Antibody Fv changes against an Rrf2 family transcriptional regulator

The target, an Rrf2 family transcriptional regulator from unclassified Candidatus Omnitrophota, or possibly one domain of it: MRISAKIDYACRALLELSLHWPNHAPLQINTIAQNRQIPHKFLTQILIHLKQLGYVRSMRGKSGGYLLVRAPRNINLREVVQSFSDTGNDYDTKQKNKTDTFTSIWQEIEEETFKAMQSMTFEEIIKRESALHNVAMFAI

The starting Fv, numbered sequentially along each chain: VH: DVQLQESGPSLVKPSQTLSLTCSVTGDSITSSVWSWIRKFPGNRLEYMGFVKYNGEIYYNPSLKSRISITRDTSKNQYYLDLNSVTTEDTATYYCANDGIEYWGQGTLVTVSA VL: DIVLTQSPATLSVTPGNSVSLSCRASQSIDFVLHWYQQKSHESPRLLIKYADIRLSGIPSRFSGSGSGTDFTLSINSVETEDFGMYFCQQSLTANPTFGGGTKLEIK

Predicted starting complex, target first:
């Protein structure tokens, strides 16, 4: 399984949107790009794709932007990676009648990776982001 | 399953401080957003404020001089203090997660001499 | 603050009929409106978020529509379990506000 730059940028965009959850105002594309160091060209395409997938909605106008419409606890890395994958996992259709030791071993490893990704929600990712940036968050 | 439970006094005298605790199970209060909402007699709801996972706090401007929301992450609890109460603060008080999916049972607090 | 006006205040309906509940905002809130149900002696329950997104587990007879200032909650073929209070809420601004509610009662 491979994490492309597109997938990495999509995860970064979702992290920024999740940090503003619940959204009280739309988050502008320039703010997302600057805060998460995402090239503006890629971010435009990523946000369009996220909107098509139902993760975000856009508000028009100069004061507009993007709002996350799914709670971070209901978004996990497995679904995001699968949604942005170009191949769609063709291996299942091409190899389903083949049995050998390493095919089985690699499938087991891949499935454990998918399980880990499925348990990694954007709520959990927010917790990790907060821990890295501010230890004092647990004190008033 | 996230569960929220309000606790505190059911009767408070005017001019005193109303203090409530929300105990959270099934999630950590260092995640998500944790709110206080109250419902007055006559079914009017008022959003009072929140504390975010990162410690950021919002207060309703109409309550800003009187309200304090704090948390204790070691107990997985967050708190409401409302100072200088009057009979107009009589309401059912709710804690809620994100204000969206999970609400506590609510606790009626009466302000009366 | 954004004022949400719900109408009618009370709506009497025979089970099996369909109803529409109105929420009108004092200024545009785009799509950032949510609908809650509260039955007697229960806490509020979120039904619809962002005008038209029904939460998982909410029956399909509930649907939301509208944008800008005018919003509608529709209940197709009302069931006896649907009677209670319905509130709209906006969360576009920093001070989220609620409507005054509509009581749905048996005719």
């Amino acid at each position: 399984m491979r994490i492309s730059a597109k997938i990495d940028y999509a995860c970064r965009a979702l992290l920024e949107l999740s940090l503003h959850w619940p959204n009280h105002a739309p988050l502008q594309i320039n703010t997302i790009a600057q805060n998460r160091q995402i090239p503006h060209k890629f971010l435009t395409q990523i946000l369009i794709h996220l909107k098509q997938l139902g993760y975000v909605r856009s508000m028009r106008g100069k004061s507009g932007g993007y709002l996350l419409v799914r709670a971070p606890r209901n978004i996990n890395l497995r679904e995001v990676v699968q949604s942005f994958s170009d191949t769609g996992n063709d291996y299942d259709t091409k190899q389903k009648n083949k049995t050998d030791t390493f095919t089985s071993i690699w499938q087991e490893i891949e499935e454990e990776t998918f399980k880990a990704m499925q348990s990694m929600t954007f709520e959990e990712i927010i917790k990790r982001e907060s821990a890295l940036h501010n230890v004092a968050m647990f004190a008033i | 399953d996230v569960q929220l439970q309000e606790s505190g006094p059911s009767l408070v005298k005017p001019s005193q401080t109303l203090s409530l605790t929300c105990s959270v199970t099934g999630d950590s209060i260092t995640s998500s957003v944790w709110s206080w909402i109250r419902k007055f007699p006559g079914n009017r709801l008022e959003y009072m404020g929140f504390v975010k996972y990162n410690g950021e706090i919002y207060y309703n401007p109409s309550l800003k001089s009187r309200i304090s929301i704090t948390r204790d992450t070691s107990k997985n609890q967050y708190y409401l203090d409302l100072n200088s109460v009057t009979t107009e603060d009589t309401a059912t008080y709710y804690c809620a997660n994100d204000g969206i999916e999970y609400w506590g049972q609510g606790t009626l607090v009466t302000v009366s001499a | 603050d954004i004022v949400l006006t719900q109408s009618p205040a009370t709506l009497s309906v025979t089970p099996g009929n369909s109803v529409s509940l109105s929420c009108r905002a004092s200024q545009s809130i785009d799509f950032v409106l949510h609908w809650y149900q509260q039955k007697s002696h229960e806490s509020p329950r979120l039904l619809i978020k962002y005008a038209d997104i029904r939460l998982s587990g909410i029956p399909s007879r509930f649907s939301g529509s509208g944008s800008g200032t005018d919003f509608t909650l529709s209940i197709n073929s009302v069931e006896t379990e649907d009677f209670g209070m319905y509130f709209c809420q906006q969360s576009l601004t920093a001070n989220p506000t609620f409507g005054g509610g509509t009581k749905l009662e048996i005719k």

Nothing here rests on measurement: all structures and effects on binding are computed predictions.

Is predicted binding lower or higher after VH Val33Tyr, where the valine rests against target Pro22? Lower, so the starting design stays. The tyrosine reaches target Trp21 as well as Pro22, and the contacts alone do not explain the decline.

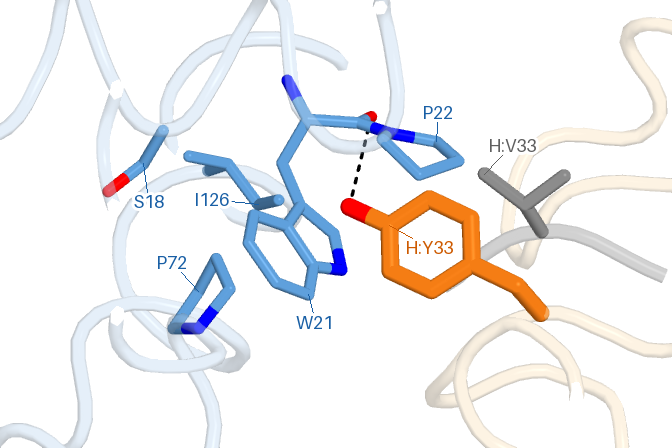
VH Val33Tyr near target Trp21 and Pro22, with the old side chain gray, the new one orange and target residues blue. Here and below, any dashes link polar atoms that lie close in one sampled model; only those that persist from model to model count as bonds in the text.

Is VL Tyr50Asn/Ser91Asp predicted to strengthen or weaken binding? Tyr50 lies against target Val69 and makes a backbone hydrogen bond with Arg57, while Ser91 grazes target Asn23 and His24. The pair is predicted to weaken it greatly, leaving no reliable pose. Losing the ring over Val69 may matter, but the two effects cannot be separated.

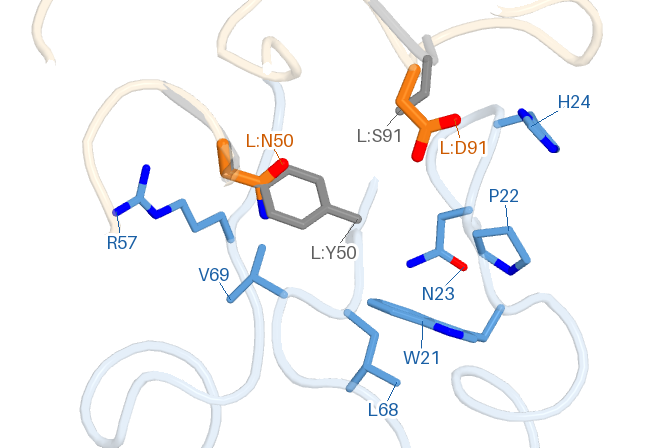
VL Tyr50Asn/Ser91Asp laid onto the earlier pose, near target Asn23, His24, Arg57 and Val69.

Does VH Ser31Asp/VL Tyr50Trp make the modelled binder stickier? Ser31 sits against target Glu123 and Lys127, and Tyr50 meets target Arg57 and Val69. No, much less sticky, and its placement becomes uncertain. The aspartate could be repelled by Glu123, or the tryptophan could be too bulky.

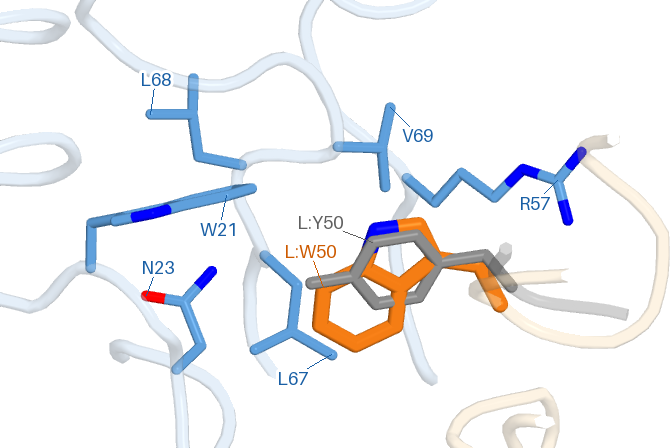
VL Tyr50Trp near target Arg57, Leu67 and Val69.

Is computed binding lower or higher after VH Ser28Glu/Tyr53Ile/VL Asp30Val/Tyr50Asn? On the target, Ser28 brushes Lys127, Tyr53 touches Leu19 and Ile126 and hydrogen-bonds to the Leu19 backbone, Asp30 rests on Met59, and Tyr50 meets Arg57 and Val69. Far lower, with no dependable docking. Removing two interface rings is a plausible cause, though no single change can be blamed.

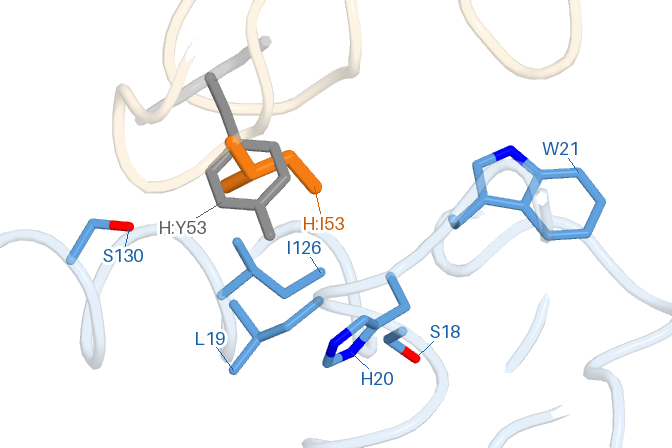
VH Tyr53Ile near target Leu19, Trp21 and Ile126.

Is VL Asp30Glu/Asp52Arg expected to strengthen or weaken binding? Asp30 leans on target Met59, and Asp52 forms a salt bridge with target Arg57. It is expected to weaken it sharply, and the complex cannot be placed with confidence. Turning an attraction to Arg57 into a repulsion seems the likelier cause, though neither change is tested alone.

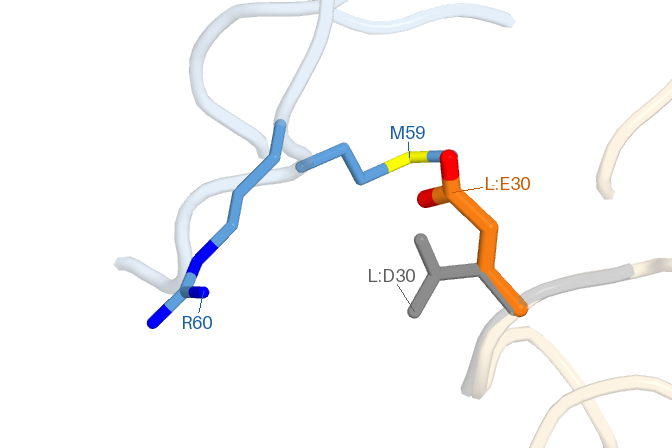
VL Asp30Glu laid onto the earlier pose, near target Met59 and Arg60.

Does VL Tyr50Ser, at the residue touching target Arg57 and Val69, make the binder stickier in the prediction? No, far less sticky, with no trustworthy pose. This round isolates the position. A backbone hydrogen bond does not in itself require tyrosine, so the loss probably comes from the ring's fit against Val69.

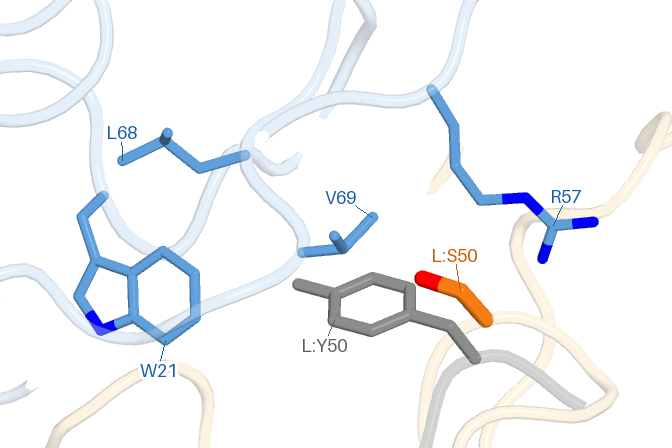
VL Tyr50Ser near target Arg57 and Val69.

Is predicted binding lower or higher after VH Thr30Trp/Lys52Trp/Asn97Asp/VL Leu92Tyr? Thr30 and Asn97 just reach target Lys127 and Arg73 respectively, Lys52 hydrogen-bonds to the target Leu19 backbone, and Leu92 lies on target Met59. Much lower, and no clear binding arrangement emerges. Three larger aromatic side chains may crowd the interface, and Lys52's amino group is gone.

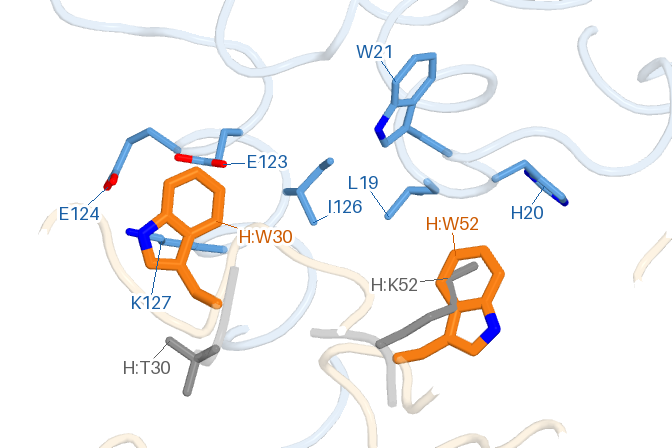
VH Thr30Trp/Lys52Trp laid onto the earlier pose, near target Leu19, His20 and Lys127.

Is VL Phe31Leu predicted to strengthen or weaken binding, given that the phenylalanine covers target Arg57, Met59 and Leu67? It is predicted to weaken it severely, leaving the pose in doubt. Leucine is also hydrophobic, so this patch of target strands probably needs the broad, flat face of a ring.

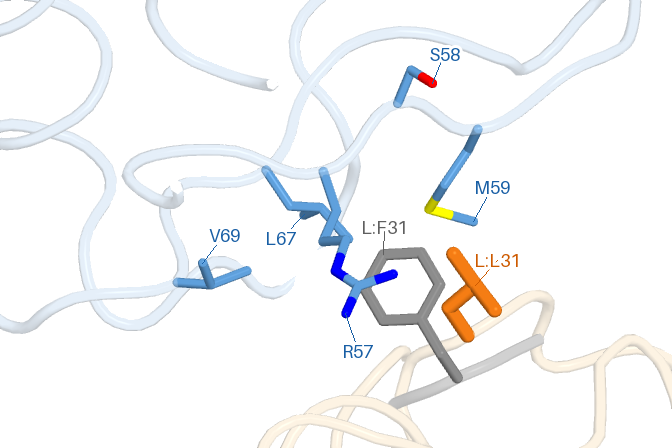
VL Phe31Leu near target Arg57, Met59 and Leu67.

Does VH Val33Leu/VL Asp30Tyr make the modelled binder stickier, with Val33 on target Pro22 and Asp30 on target Met59? No, far less sticky, and it finds no dependable position. Both side chains grow, which might disturb the fit, but the cause is unresolved.

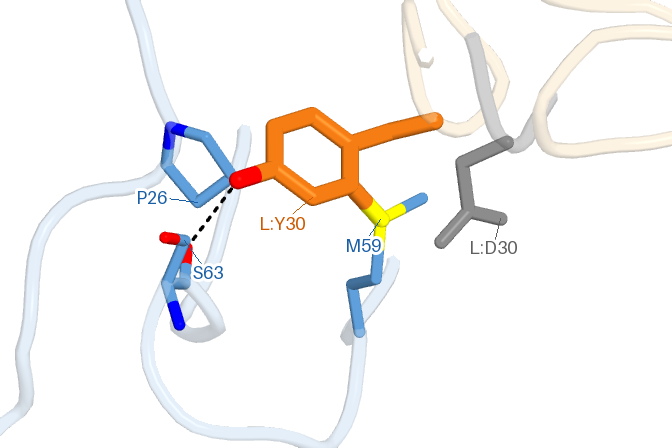
VL Asp30Tyr near target Pro26, Met59 and Ser63.

Is computed binding lower or higher after VH Asp27Ile/Ser28Ala/VL Phe31Ile/Leu92Phe? On the target, Asp27 forms a salt bridge with Arg73 while lying near the like-charged Glu123, Ser28 skims Lys127, Phe31 covers Arg57, Met59 and Leu67, and Leu92 touches Met59. Far lower, without a reliable pose. The loss of either the salt bridge or the Phe31 ring could contribute.

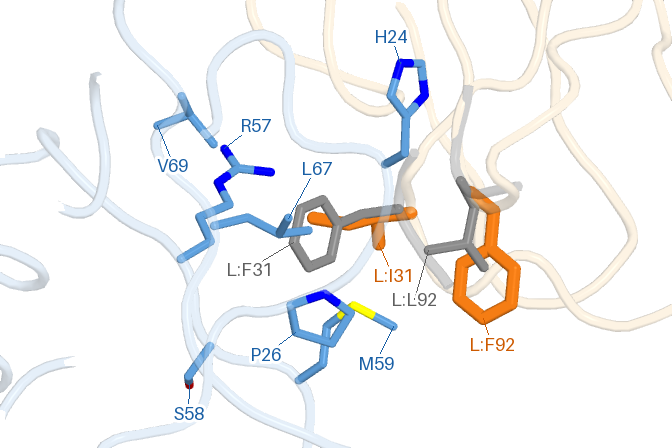
VL Phe31Ile/Leu92Phe laid onto the earlier pose, near target Arg57, Met59 and Leu67.

Is VL Phe31Ile alone, over target Arg57, Met59 and Leu67, expected to strengthen or weaken binding? It is expected to weaken it greatly, again with uncertain docking. This change could account for the previous round by itself. With both leucine and isoleucine faring badly, ring shape appears to matter here.

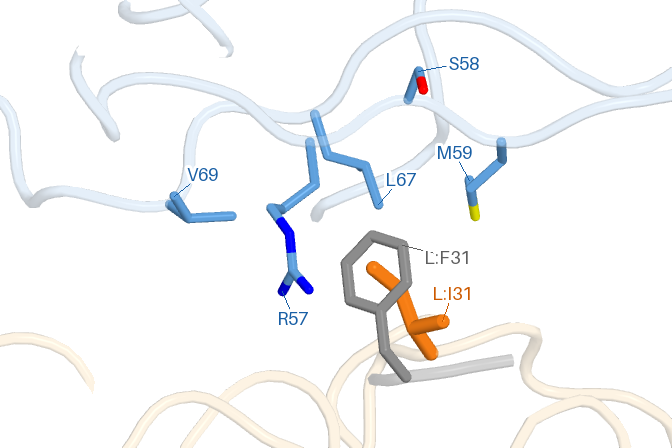
VL Phe31Ile near target Arg57, Met59 and Leu67.

Does VH Ser31Gly/Ile100Asp make the binder stickier in the prediction? Ser31 sits against target Glu123 and Lys127, while Ile100 has no consistent contact with the target. Yes, stickier, and both changes are carried forward in the best design so far. Gly31 only grazes those two residues, and Asp100 still makes no lasting contact. Glycine may ease crowding against the target helix, but the contacts give no clear explanation and neither change can take sole credit.

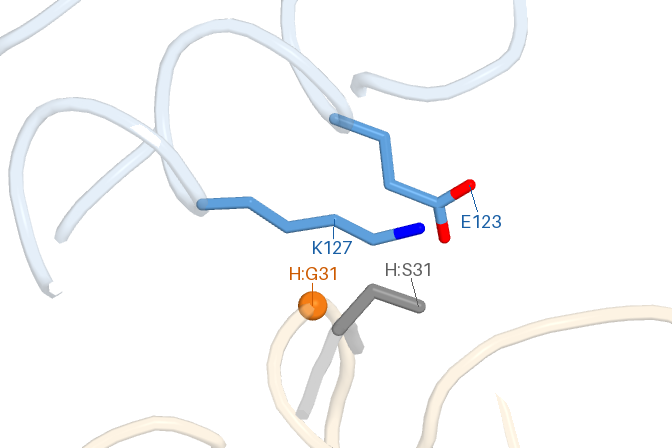
VH Ser31Gly near target Glu123 and Lys127.

Is predicted binding lower or higher after VH Val33Tyr/Trp34Leu/Gly99Val/VL Asn95His? Val33 rests on target Pro22, Gly99 brushes target Trp21 and Pro22, and Trp34 and Asn95 have no regular target contact. Higher, and all four changes are kept. Tyr33 touches Trp21 and Pro22 and hydrogen-bonds to Trp21, while Val99 presses against Trp21. Leu34 and His95 remain out of steady contact.

Nearby, VH Phe50 gains contact with target Pro22, and VH Lys52 with target His20. VH Tyr53 trades its hydrogen bond to the target Leu19 backbone for one to the Trp21 backbone, and VH Asp98 loses its bond to Trp21. Fuller enclosure of this target loop may explain the gain. Val33Tyr lowered predicted binding on its own in the starting design, so any benefit from it seems to depend on its surroundings.

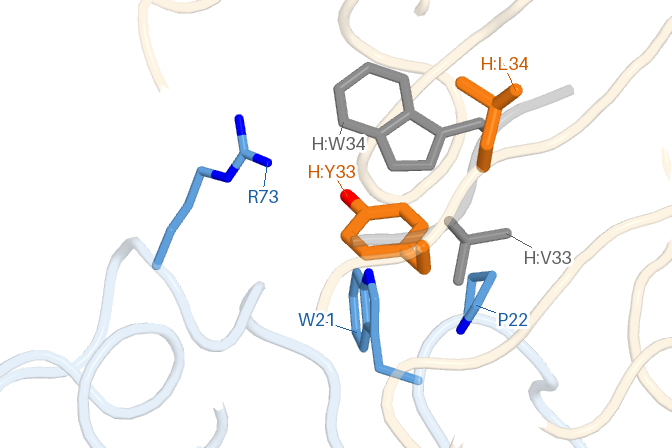
VH Val33Tyr/Trp34Leu near target Trp21, Pro22 and Arg73.

Is VH Tyr53Trp predicted to strengthen or weaken binding? The tyrosine now touches target Leu19, Trp21, Pro72, Glu123 and Ile126, with hydrogen bonds to Glu123 and the Trp21 backbone. The change is predicted to strengthen it, giving a new best design so far. Trp53 hydrogen-bonds to the target Leu19 backbone and lies across Leu19, Ile126, Glu129 and Ser130. Its larger ring probably covers this partly hydrophobic surface between helices better.

Other contacts shift too. VH Ser32 gains a hydrogen bond to target Arg73, and VH Asp100 gains one to target Trp21 as VH Tyr33 loses its own. VH Phe50 leaves target Pro22, VH Asn54 loses a backbone bond to target Leu19, and VH Asp27 comes near the like-charged target Glu124.

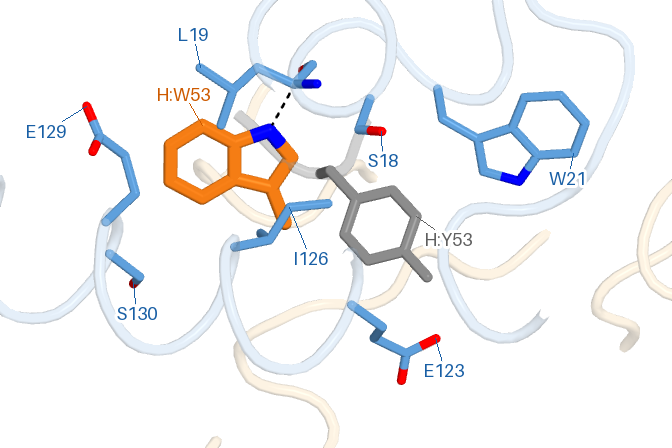
VH Tyr53Trp near target Leu19, Ile126, Glu129 and Ser130.

Does VH Ser32Tyr/VL Ile53Leu make the modelled binder stickier? Ser32 hydrogen-bonds to target Arg73, and Ile53 touches target Arg57 and Val69. No, much less sticky, so neither change is kept. Tyr32 lies against Arg73 without the hydrogen bond, and Leu53 keeps Arg57 but misses Val69. VH Asn97 also loses its bond to Arg73, and VH Tyr33 its packing on target Trp21. Disruption around Arg73 and poorer coverage of Val69 could both contribute.

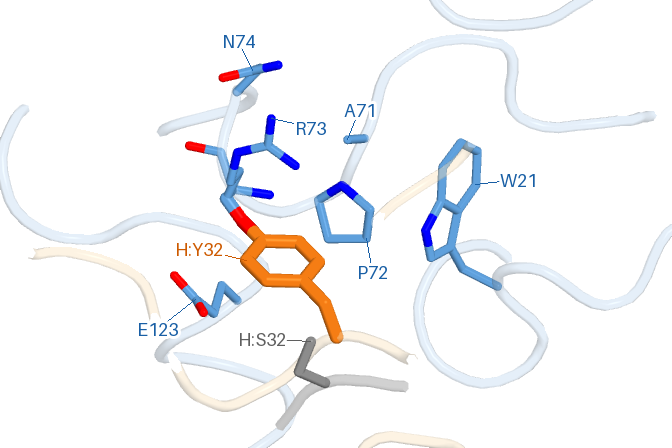
VH Ser32Tyr near target Trp21, Pro72 and Arg73.

Is computed binding lower or higher after VH Gly31Asp, where the glycine lightly touches target Glu123, Ile126 and Lys127? Far lower, and the glycine stays. Asp31 rests against Lys127 without forming a salt bridge, and VH Asp27 loses its own bridge to Lys127. A new salt bridge from VH Asp98 to target Arg73 and relief of Asp27's like-charge contacts do not compensate. An acidic side chain this near Glu123 probably shifts the loop, which would also fit the earlier round containing Ser31Asp.

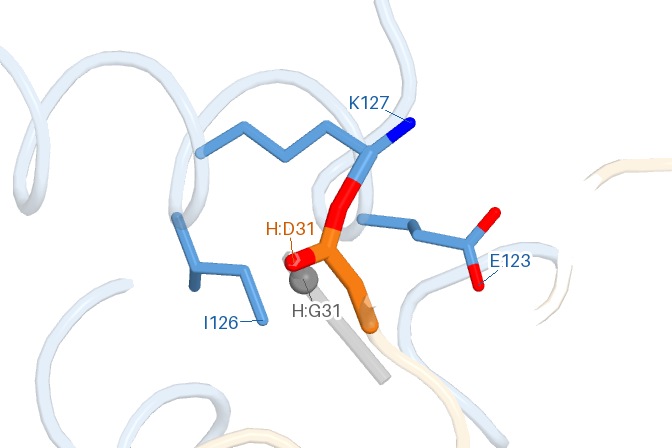
VH Gly31Asp near target Glu123, Ile126 and Lys127.

Is VH Thr30Ser/VL Ser91Ala expected to strengthen or weaken binding? Thr30 skims target Ile126, Lys127 and Ser130, and Ser91 makes a backbone hydrogen bond with target His24. Neither; predicted binding stays about the same, and the pair is not adopted. VH Ser30 gains a backbone hydrogen bond with target Ser130, while Ala91 only brushes target Asn23 and His24. The gain and loss may cancel, or both may be minor.

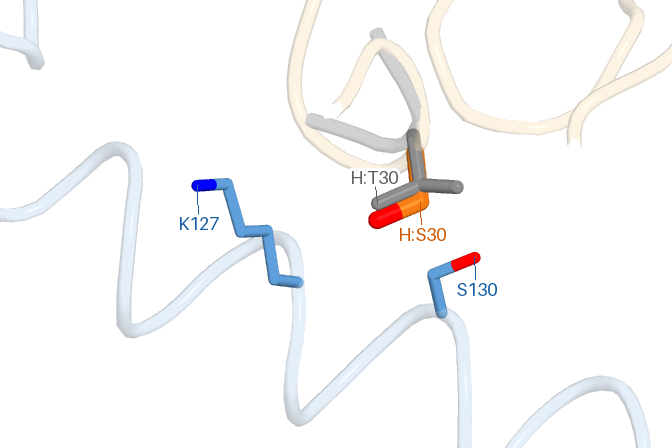
VH Thr30Ser near target Lys127 and Ser130.

The best design overall carries VH Ser31Gly/Val33Tyr/Trp34Leu/Tyr53Trp/Gly99Val/Ile100Asp/VL Asn95His. It is predicted to bind far better than the start, with a confidently modelled interface.

Its sequence is: VH: DVQLQESGPSLVKPSQTLSLTCSVTGDSITGSYLSWIRKFPGNRLEYMGFVKWNGEIYYNPSLKSRISITRDTSKNQYYLDLNSVTTEDTATYYCANDVDEYWGQGTLVTVSA VL: DIVLTQSPATLSVTPGNSVSLSCRASQSIDFVLHWYQQKSHESPRLLIKYADIRLSGIPSRFSGSGSGTDFTLSINSVETEDFGMYFCQQSLTAHPTFGGGTKLEIK

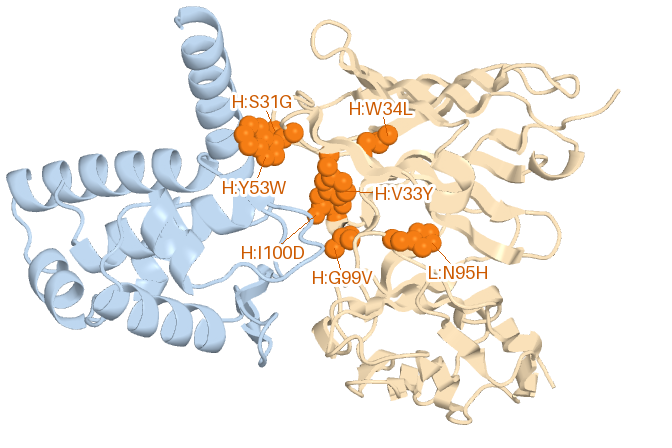
The whole final complex, with the target pale blue, the binder pale orange and side chains that differ from the start as orange spheres.

What does this target want from a binder? On VL, the predictions favor Phe31 over target Arg57, Met59 and Leu67, and Tyr50 against target Val69. On VH, they favor tryptophan at position 53, across target Leu19 and Ile126. Each of these is supported by a single change.

With less certainty, they favor VH Tyr33 and Val99 together around target Trp21 and Pro22, an acidic VL Asp52 facing target Arg57, and VL Ile53 on target Val69. They also favor polar partners for target Arg73, namely VH Ser32, Asn97 and Asp100, the last forming a salt bridge in the final model. Beside target Glu123 and Lys127, they favor a minimal residue at VH 31, with VH Asp27 pairing with Lys127.

The predictions argue against leucine or isoleucine at VL 31, serine at VL 50 and aspartate at VH 31. From combined changes only, they also caution against other replacements of VL Tyr50, a positive charge facing target Arg57 and a bulky ring at VH 32.